# Side-chain swaps in an antibody Fv against a DUF2795 protein

The target is a DUF2795 domain-containing protein from Eubacteriales.

Target sequence: MMTKPSYPAFFHNIHRALRDVEYPITKEALLELVKDRDVRVDWNVTVPLSTMIEPIPQESFSCAADFYCRYIASLGN

Starting Fv: VH: EVQLLESGPGLVKPSQTLSLTCTVSGGSIVTSYSSWSWIRQHPGKGLEWIGYILFFGQTYYNPSLKSRVAMSVDTSKNQFSLTLSSVTAADTAVYYCARLGRHYGPLDIWGQGTLVTVSS VL: DIQMTQSPSSLSASVGDRVTIACRASQSVIKRLNWYQQKPGKAPKLLIYAASTLQSGVPSRFSGSGSGTDFTLTISSVRPEDFATYFCQQTKSTPYTFGQGTKVDIK

Structure prediction before any mutation:
Amino acid sequence: MMTKPSYPAFFHNIHRALRDVEYPITKEALLELVKDRDVRVDWNVTVPLSTMIEPIPQESFSCAADFYCRYIASLGN
Amino acid sequence: EVQLLESGPGLVKPSQTLSLTCTVSGGSIVTSYSSWSWIRQHPGKGLEWIGYILFFGQTYYNPSLKSRVAMSVDTSKNQFSLTLSSVTAADTAVYYCARLGRHYGPLDIWGQGTLVTVSS
Amino acid sequence: DIQMTQSPSSLSASVGDRVTIACRASQSVIKRLNWYQQKPGKAPKLLIYAASTLQSGVPSRFSGSGSGTDFTLTISSVRPEDFATYFCQQTKSTPYTFGQGTKVDIK
Repeated sequence: MMTKPSYPAFFHNIHRALRDVEYPITKEALLELVKDRDVRVDWNVTVPLSTMIEPIPQESFSCAADFYCRYIASLGN
Repeated sequence: EVQLLESGPGLVKPSQTLSLTCTVSGGSIVTSYSSWSWIRQHPGKGLEWIGYILFFGQTYYNPSLKSRVAMSVDTSKNQFSLTLSSVTAADTAVYYCARLGRHYGPLDIWGQGTLVTVSS
Repeated sequence: DIQMTQSPSSLSASVGDRVTIACRASQSVIKRLNWYQQKPGKAPKLLIYAASTLQSGVPSRFSGSGSGTDFTLTISSVRPEDFATYFCQQTKSTPYTFGQGTKVDIK
């Protein structure tokens, strides 16, 4: 089972950081789009958004819901 | 400037657990880059990626080692660690810690490496 | 797993020579291909990432090219400090596999 980060607004911050994504999109195109973007993942912690996307095994995402489902699954390994 | 240093026992007996720690200095394990890797190099063989860990504990392991490997992070000590259980002579290698860099995930900073020998 | 194969396994060169090392992936890695230099007793050092982007502080005599499955590292005019072993690595999908290495020796 994947472990959810403890910061309450975590997924909201990811959603806003990806608000300009047009689906469907390849993982590679998504990584290029967000290569200089950071996201807050804990109370005092920000990280490059690419660091969170790189581990997702799928090579494309059909919609925002698909992306979030795959991202959550990647947290479990 | 960020620097990485491996520490741990250089000699481990067969069937025991190998444990290594990487200490990050010159930057925060949390606030620079969030992905921290272990790689090993066996004499006469090439480099083998072991896995990486994000600062909040999420891990990604080489499937060939997944059943025996565990990684952890201790943000208060600015360290991340590797354990490898049930070791054999095939696990003798130089072990490196490294940072997974921005932009397409290159290993942009490496520790000096530490030799771990598995021997009776 | 994506297998990475380098050629040649070793080569000899004189100072000033142009050196070319090939790396082939068993399936497309797009441009997620890195090159490292390793001298005896030292850790690998990143030279090139994203197939062709030179890491900060790396001399311009190093260049990388290719996409998909076929990649090349070139040293335009080899210098004494360039005699080392070179590794390619893909970061398209885990496990992030390395080539077996190419040793560049002085002739």

Every structure and binding outcome here comes from prediction, and none has been measured.

## Design 1: H:Y104N

The first swap puts asparagine in place of H:Y104, which hydrogen-bonds to target E32. (H: and L: mark the heavy and light chains, target residues take no prefix, and each chain is numbered sequentially.)

The modelled interface deteriorates, so the starting Fv remains the parent sequence, the best so far and the base for the next swap. The variant cannot be placed reliably on the target. Asparagine can form hydrogen bonds too, but is probably too short to reach E32.

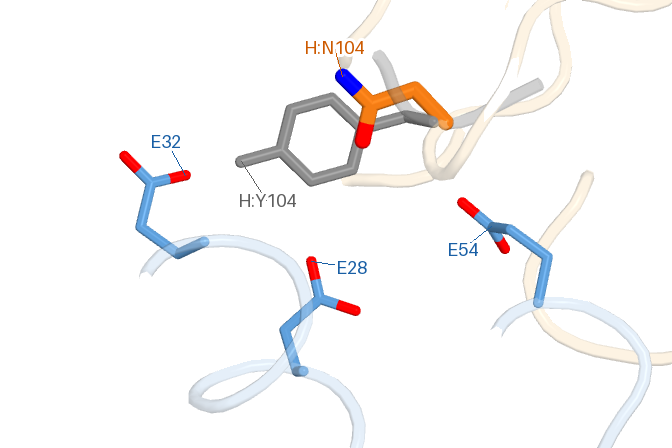
H:Y104N is overlaid on the parent's pose near E28, E32 and E54, with the old side chain gray, the new one orange and target residues blue. Throughout, dashed lines are the polar contacts of just the one model drawn; the text counts only contacts that most of the models share.

## Design 2: H:R102E and L:R32N

H:R102 forms a salt bridge with D38 and rests against P48. L:R32 forms salt bridges with E28 and E54.

Replacing both is predicted to destabilize the complex, and the parent sequence stays. No dependable binding geometry emerges. Both arginines face acidic residues, so lost charge pairing is the likely cause, and glutamate may also repel D38. The two effects cannot be separated here.

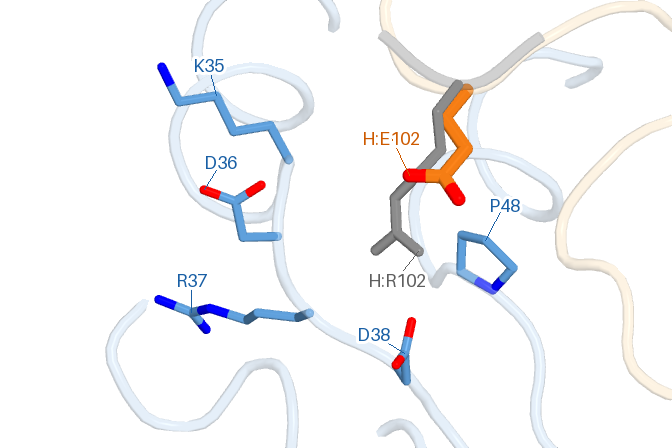
H:R102E is overlaid on the parent's pose beside R37, D38 and P48.

## Design 3: H:T59F and H:Y60F

Two neighbors in CDR-H2 become phenylalanine. H:T59 hydrogen-bonds through its backbone to N77, while H:Y60 lies against P55 and hydrogen-bonds to the backbone of S74.

The modelled interface improves, and both swaps enter the parent sequence. The new residues' own contacts do not explain why: H:F59 has no consistent partner, and H:F60 only grazes P55. Nearby, however, H:L54 gains contact with P55, H:F56 reaches P5, and H:F55 trades V45 for M52. The loop may settle into nonpolar packing that outweighs the lost hydrogen bonds.

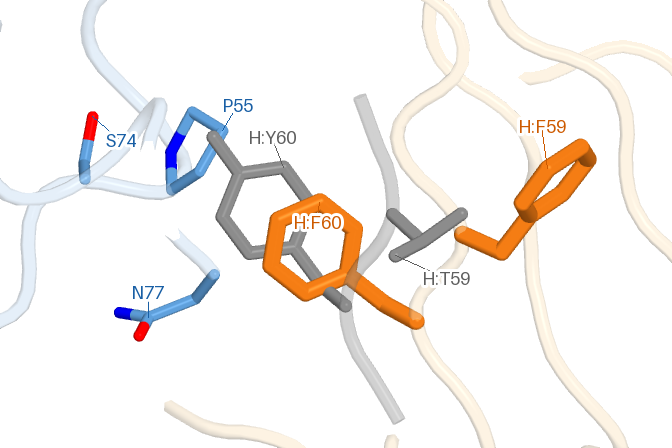
H:T59F and H:Y60F are shown with P55, S74 and N77.

## Design 4: H:Q58S and H:R102N

H:Q58 hydrogen-bonds to the backbone of S74. H:R102 still meets D38 and P48, and in this parent its backbone also bonds to S50.

The pair is predicted to be very harmful and is dropped, with no trustworthy pose to inspect. Both replacements are polar but shorter, so they may fall short of their partners. Asparagine also lacks the charge for a salt bridge with D38.

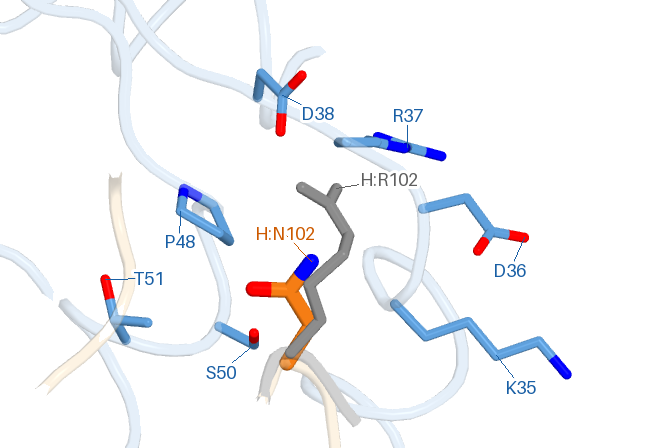
H:R102N is superimposed on the parent's pose near D38, P48 and S50.

## Design 5: H:R102Q and L:I30L

Glutamine replaces H:R102, the partner of D38, and leucine replaces L:I30, which sits against E28.

The modelled interface deteriorates sharply, and neither swap is kept. The Fv's placement becomes uncertain. Glutamine preserves more of arginine's length than asparagine does but is still neutral, which suggests that charge matters here. The altered branching at L:30 could also contribute.

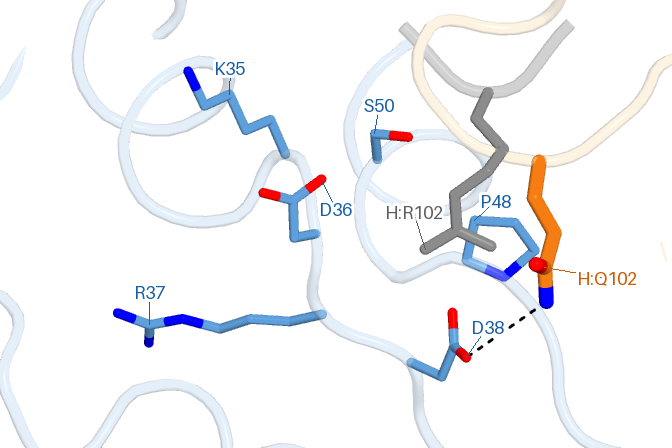
H:R102Q is shown with K35, D38, P48 and S50.

## Design 6: H:F56D

Aspartate replaces H:F56, whose ring nestles among K4, P5, F10, V41 and L75.

This swap is predicted to destabilize the complex, so phenylalanine stays. The new contacts cannot be read with confidence, but a lone swap ties the loss to this position. The surroundings are mostly hydrophobic, and a small carboxylate would probably leave a gap while paying a penalty for shedding water.

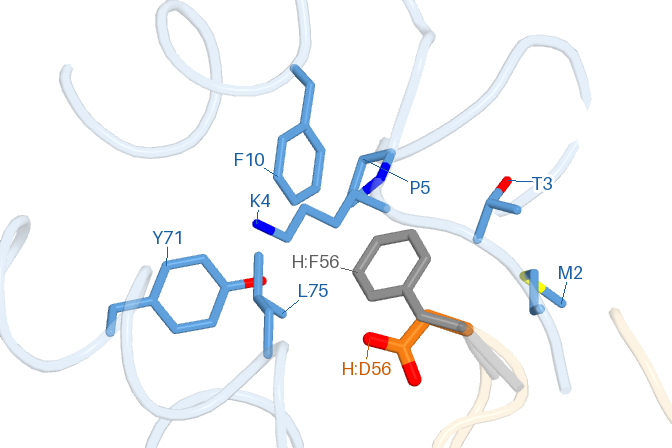
H:F56D is shown among K4, P5, F10, Y71 and L75.

## Design 7: H:Q58L and H:R102F

Hydrophobic side chains replace H:Q58, which bonds to the S74 backbone, and H:R102, which pairs with D38 and leans on P48.

Together they are predicted to destabilize the complex severely, and the parent sequence is unchanged. No clear binding mode is found. Phenylalanine might still cover P48, but neither new side chain can supply the polar interaction it displaces, a plausible reason for the loss.

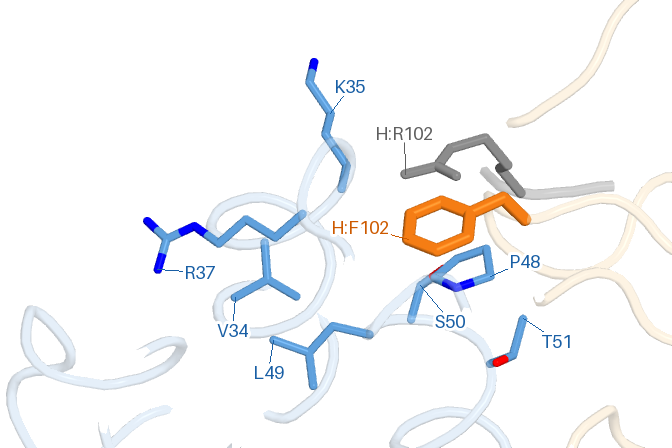
H:R102F is overlaid on the parent's pose near K35, R37, P48 and S50.

## Design 8: H:F59T

H:F59, which has no persistent target contact in the parent, returns to its original threonine while H:F60 stays.

The reversal is predicted to be harmful and is not adopted. It leaves the pose poorly defined. This comparison isolates one swap from design 3 and shows that H:F59 contributes, at least alongside H:F60. Direct contacts offer no explanation, though an effect on loop shape is possible.

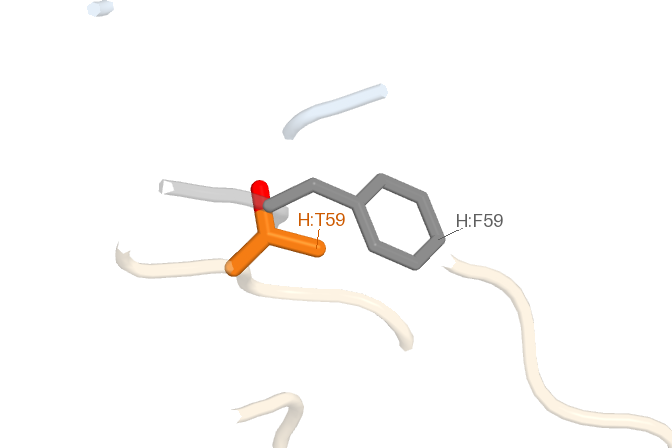
H:F59T is shown with no target residue near enough to draw.

## Design 9: L:I30E and L:R32V

L:I30 and L:R32 both touch E28. The arginine forms salt bridges with E28 and E54, although it also lies near the positive charge of K27.

The modelled interface deteriorates greatly, and both swaps are discarded. Without a reliable pose, the reason must be inferred from the parent. Valine removes the salt bridges, and glutamate brings a negative charge next to E28. Any relief from repulsion by K27 appears too small to compensate.

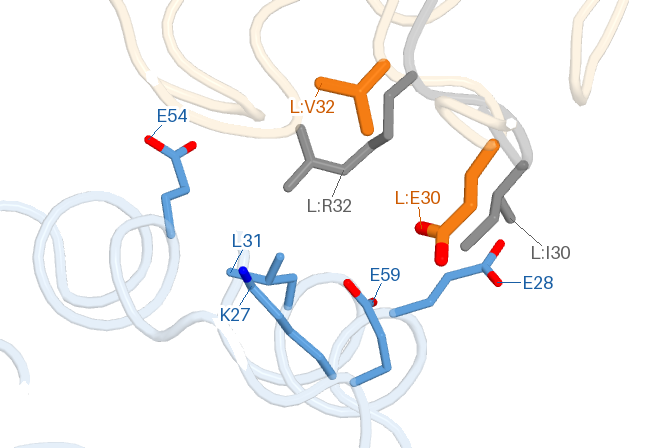
L:I30E and L:R32V are shown with K27, E28, L31, E54 and E59.

## Design 10: H:S35L and L:R32I

Leucine replaces H:S35, which just brushes T51, and isoleucine replaces L:R32, the partner of E28 and E54.

This combination is predicted to be strongly harmful, so the parent sequence stands. The model finds no convincing placement. Once more a hydrophobic side chain stands in for a charge-paired arginine, though crowding from the larger residue at H:35 is another possible cause.

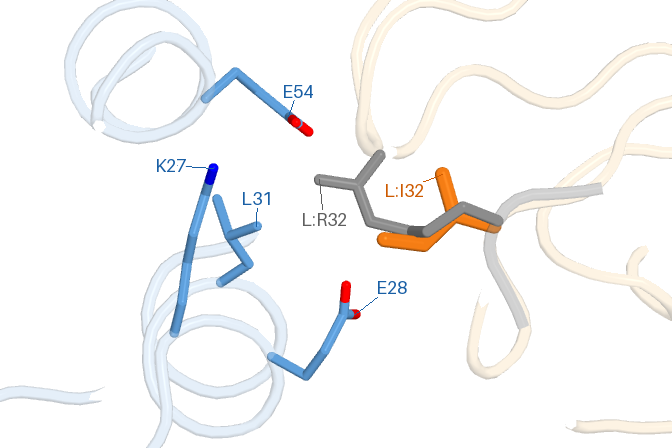
L:R32I is superimposed on the parent's pose beside K27, E28, L31 and E54.

## Design 11: H:F59I

H:F59, still without a regular partner on the target, becomes isoleucine.

The modelled interface deteriorates, and phenylalanine is retained. The variant's pose is too uncertain to explain the result, but hydrophobicity alone seems insufficient. Isoleucine and threonine both branch at the beta carbon and lack a ring, and either feature might alter how the loop sits.

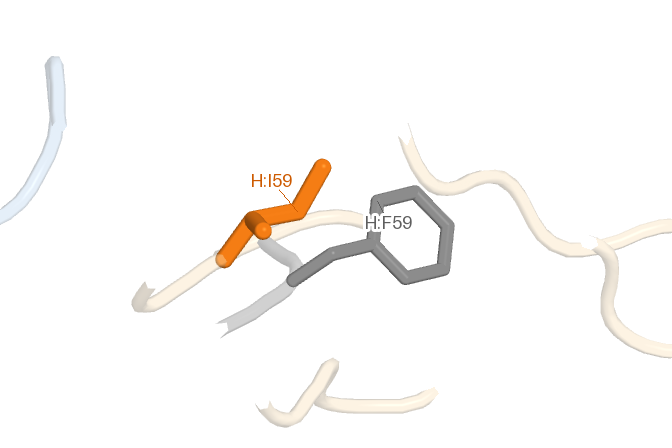
H:F59I is shown without target residues, as none lies close enough.

## Design 12: H:Q58H and H:G105Q

Histidine replaces H:Q58, which bonds to the S74 backbone. Glutamine adds a side chain at H:G105, which makes no lasting target contact.

The swaps are predicted to stabilize the complex, and both join the parent sequence. H:H58 fits against F10, Y71 and L75 and hydrogen-bonds to Y71, while H:Q105 reaches E54. The pose shifts: H:Y33 meets D38 and T46, and H:Y52 bonds to the T51 backbone. In exchange, H:L54 loses P55, H:F55 loses M52 and H:F56 loses F10.

Histidine plausibly suits this patch because it combines a flat ring with polar nitrogens. Still, neither swap can be credited alone. The earlier serine and leucine at H:58 make poor comparisons, since both came with the loss of H:R102.

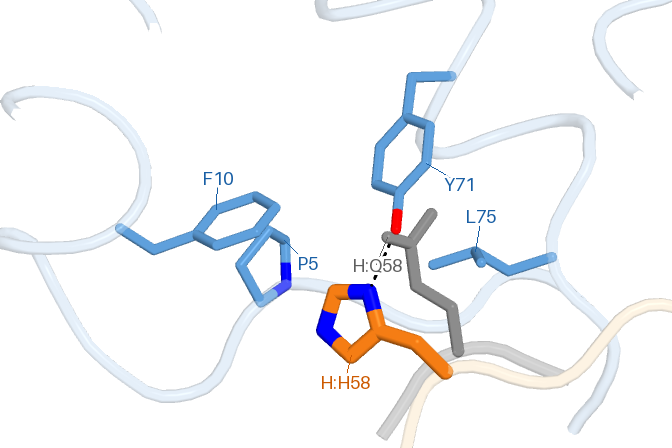
H:Q58H is shown near P5, F10, Y71 and L75, with the previous binder overlaid on the new pose.

## Design 13: H:F60I and H:G101T

In the current parent, H:F60 lies across P55, Y71, S74 and L75, and H:G101 makes only glancing contact with T51.

Changing both is predicted to be highly harmful, and neither swap survives. No well-defined pose results. Isoleucine may cover less of the patch than a broad ring does. Threonine could also crowd T51 or restrict a CDR-H3 backbone conformation that glycine permits.

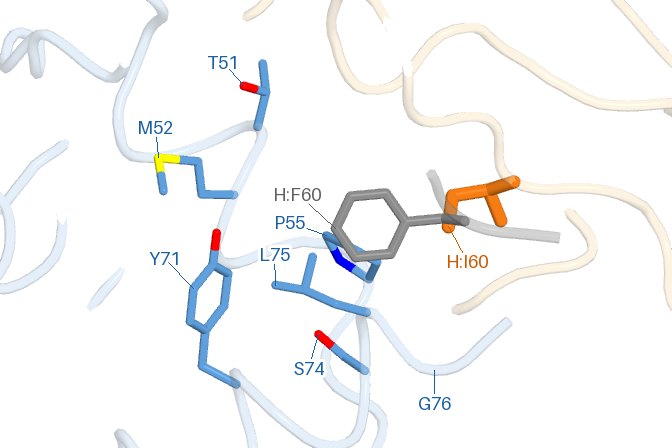
H:F60I is shown with P55, Y71, S74 and L75.

## Design 14: H:F60T and H:R102Y

Threonine replaces the H:F60 ring on that same patch, and tyrosine replaces H:R102 beside D38, P48 and S50.

The modelled interface deteriorates markedly, leaving the parent sequence in place. The binding geometry is unresolved. Lost nonpolar coverage and a lost salt bridge probably both matter, although their shares are unknown.

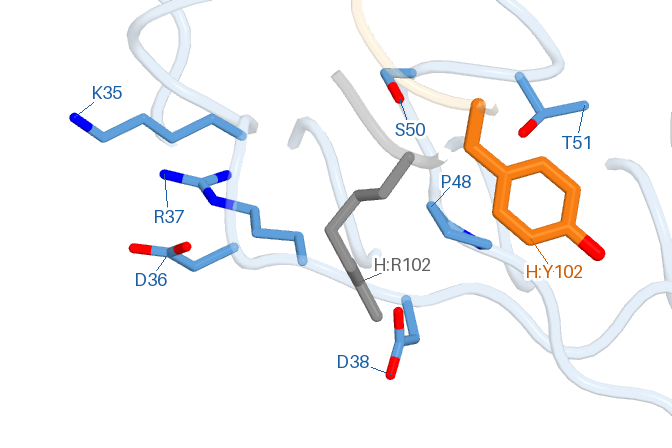
H:R102Y is shown with K35, D38, P48 and S50.

## Design 15: H:V30S

Serine replaces H:V30, a CDR-H1 residue that rests against N44.

The swap is predicted to be helpful and is carried forward. H:S30 itself holds no steady contact, but nearby H:S32 now hydrogen-bonds to the backbones of N44 and T46 and sits against T46. Some packing is lost, between H:Y52 and P55, H:L54 and M52, and H:R102 and P48. A smaller, polar residue may let the loop approach the target's backbone, so that the benefit appears at a neighbor.

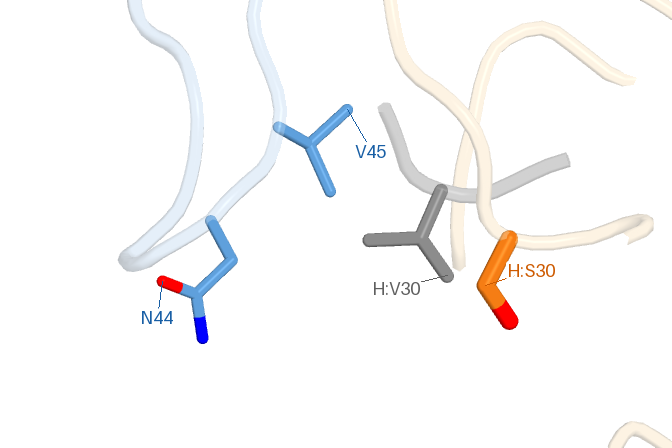
H:V30S is shown beside N44 and V45.

## Design 16: H:F55M and H:Y61H

Methionine replaces H:F55, which now contacts F10 and V41. Histidine replaces H:Y61, which lies against G76.

The modelled interface improves, and the parent sequence takes both swaps. The new side chains make only faint contact, H:M55 with V45 and H:H61 with G76. The pose shifts again, bringing H:Y33 onto P48 and restoring the packing of H:Y52 with P55 and H:L54 with M52. H:S32 gives up its recently gained contacts. Slimmer side chains may let their neighbors seat better, but which swap is responsible remains open.

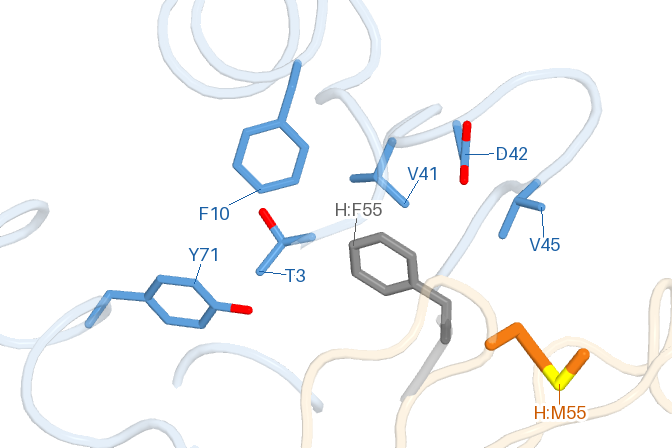
H:F55M is shown with F10, V41, D42 and V45.

## Design 17: H:L54F and H:M55F

Phenylalanine replaces both H:L54, which sits against T51 and M52, and H:M55, which skims V45.

The pair is predicted to destabilize the complex substantially and is set aside. H:F54 keeps T51 but exchanges M52 for Y71, and H:F55 presses against V45. Meanwhile H:Y33 loses D38 and T46. Adjacent rings may gain local contact at the expense of the wider fit. Earlier parents accommodate H:F55, which casts suspicion on H:L54F without isolating it.

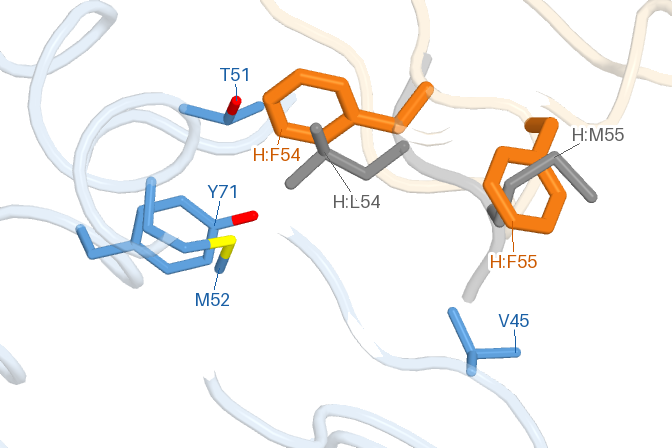
H:L54F and H:M55F are shown with V45, T51, M52 and Y71.

## The resulting Fv and what the target favors

Design 16 is the best overall, with a confidently modelled interface that is predicted to be far better than the starting one. It carries H:V30S, H:F55M, H:Q58H, H:T59F, H:Y60F, H:Y61H and H:G105Q, with the light chain unchanged.

Final Fv: VH: EVQLLESGPGLVKPSQTLSLTCTVSGGSISTSYSSWSWIRQHPGKGLEWIGYILMFGHFFHNPSLKSRVAMSVDTSKNQFSLTLSSVTAADTAVYYCARLGRHYQPLDIWGQGTLVTVSS VL: DIQMTQSPSSLSASVGDRVTIACRASQSVIKRLNWYQQKPGKAPKLLIYAASTLQSGVPSRFSGSGSGTDFTLTISSVRPEDFATYFCQQTKSTPYTFGQGTKVDIK

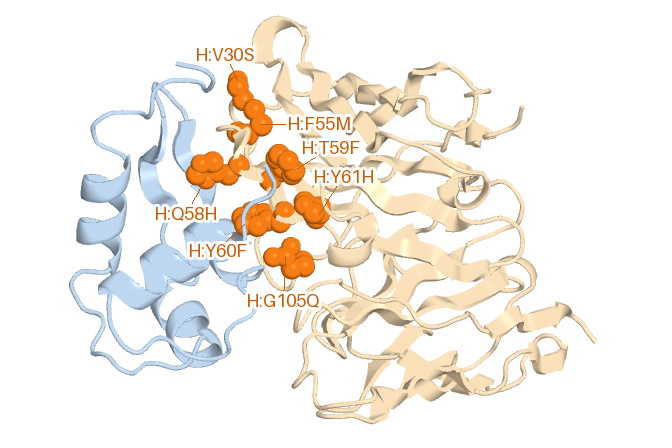
The whole final complex shows the target in pale blue and the binder in pale orange, with side chains that differ from the start as orange spheres.

The predictions favor a largely hydrophobic and aromatic CDR-H2. H:F56 covers F10, V41, V45, V47 and M52, while H:F60 spans P55, Y71, S74 and L75, and H:L54 fits against T51 and M52. Rings that can also hydrogen-bond suit H:52, facing the T51 backbone, and H:58, facing Y71. Phenylalanine is preferred to threonine or isoleucine at H:59, which in the final pose touches G76 and N77 and forms a backbone hydrogen bond with G76.

Around this core, they favor positive side chains opposite the target's acids: H:R102 at D38 and L:R32 at E28 and E54. Every design that replaces either arginine fares worse, although each also carries a second swap. L:K92 pairs with E59 and H:Y33 covers D38, T46 and P48, but neither is tested by a swap. A small polar residue is favored at H:30, and tyrosine over asparagine at H:104.

The predictions argue against removing those arginines, putting an acid at H:56 or next to the target's own acids, giving up the rings at H:59 and H:60, and placing phenylalanine at both H:54 and H:55. Several favorable swaps make little contact themselves, so a candidate is best judged by how the whole modelled interface settles around it.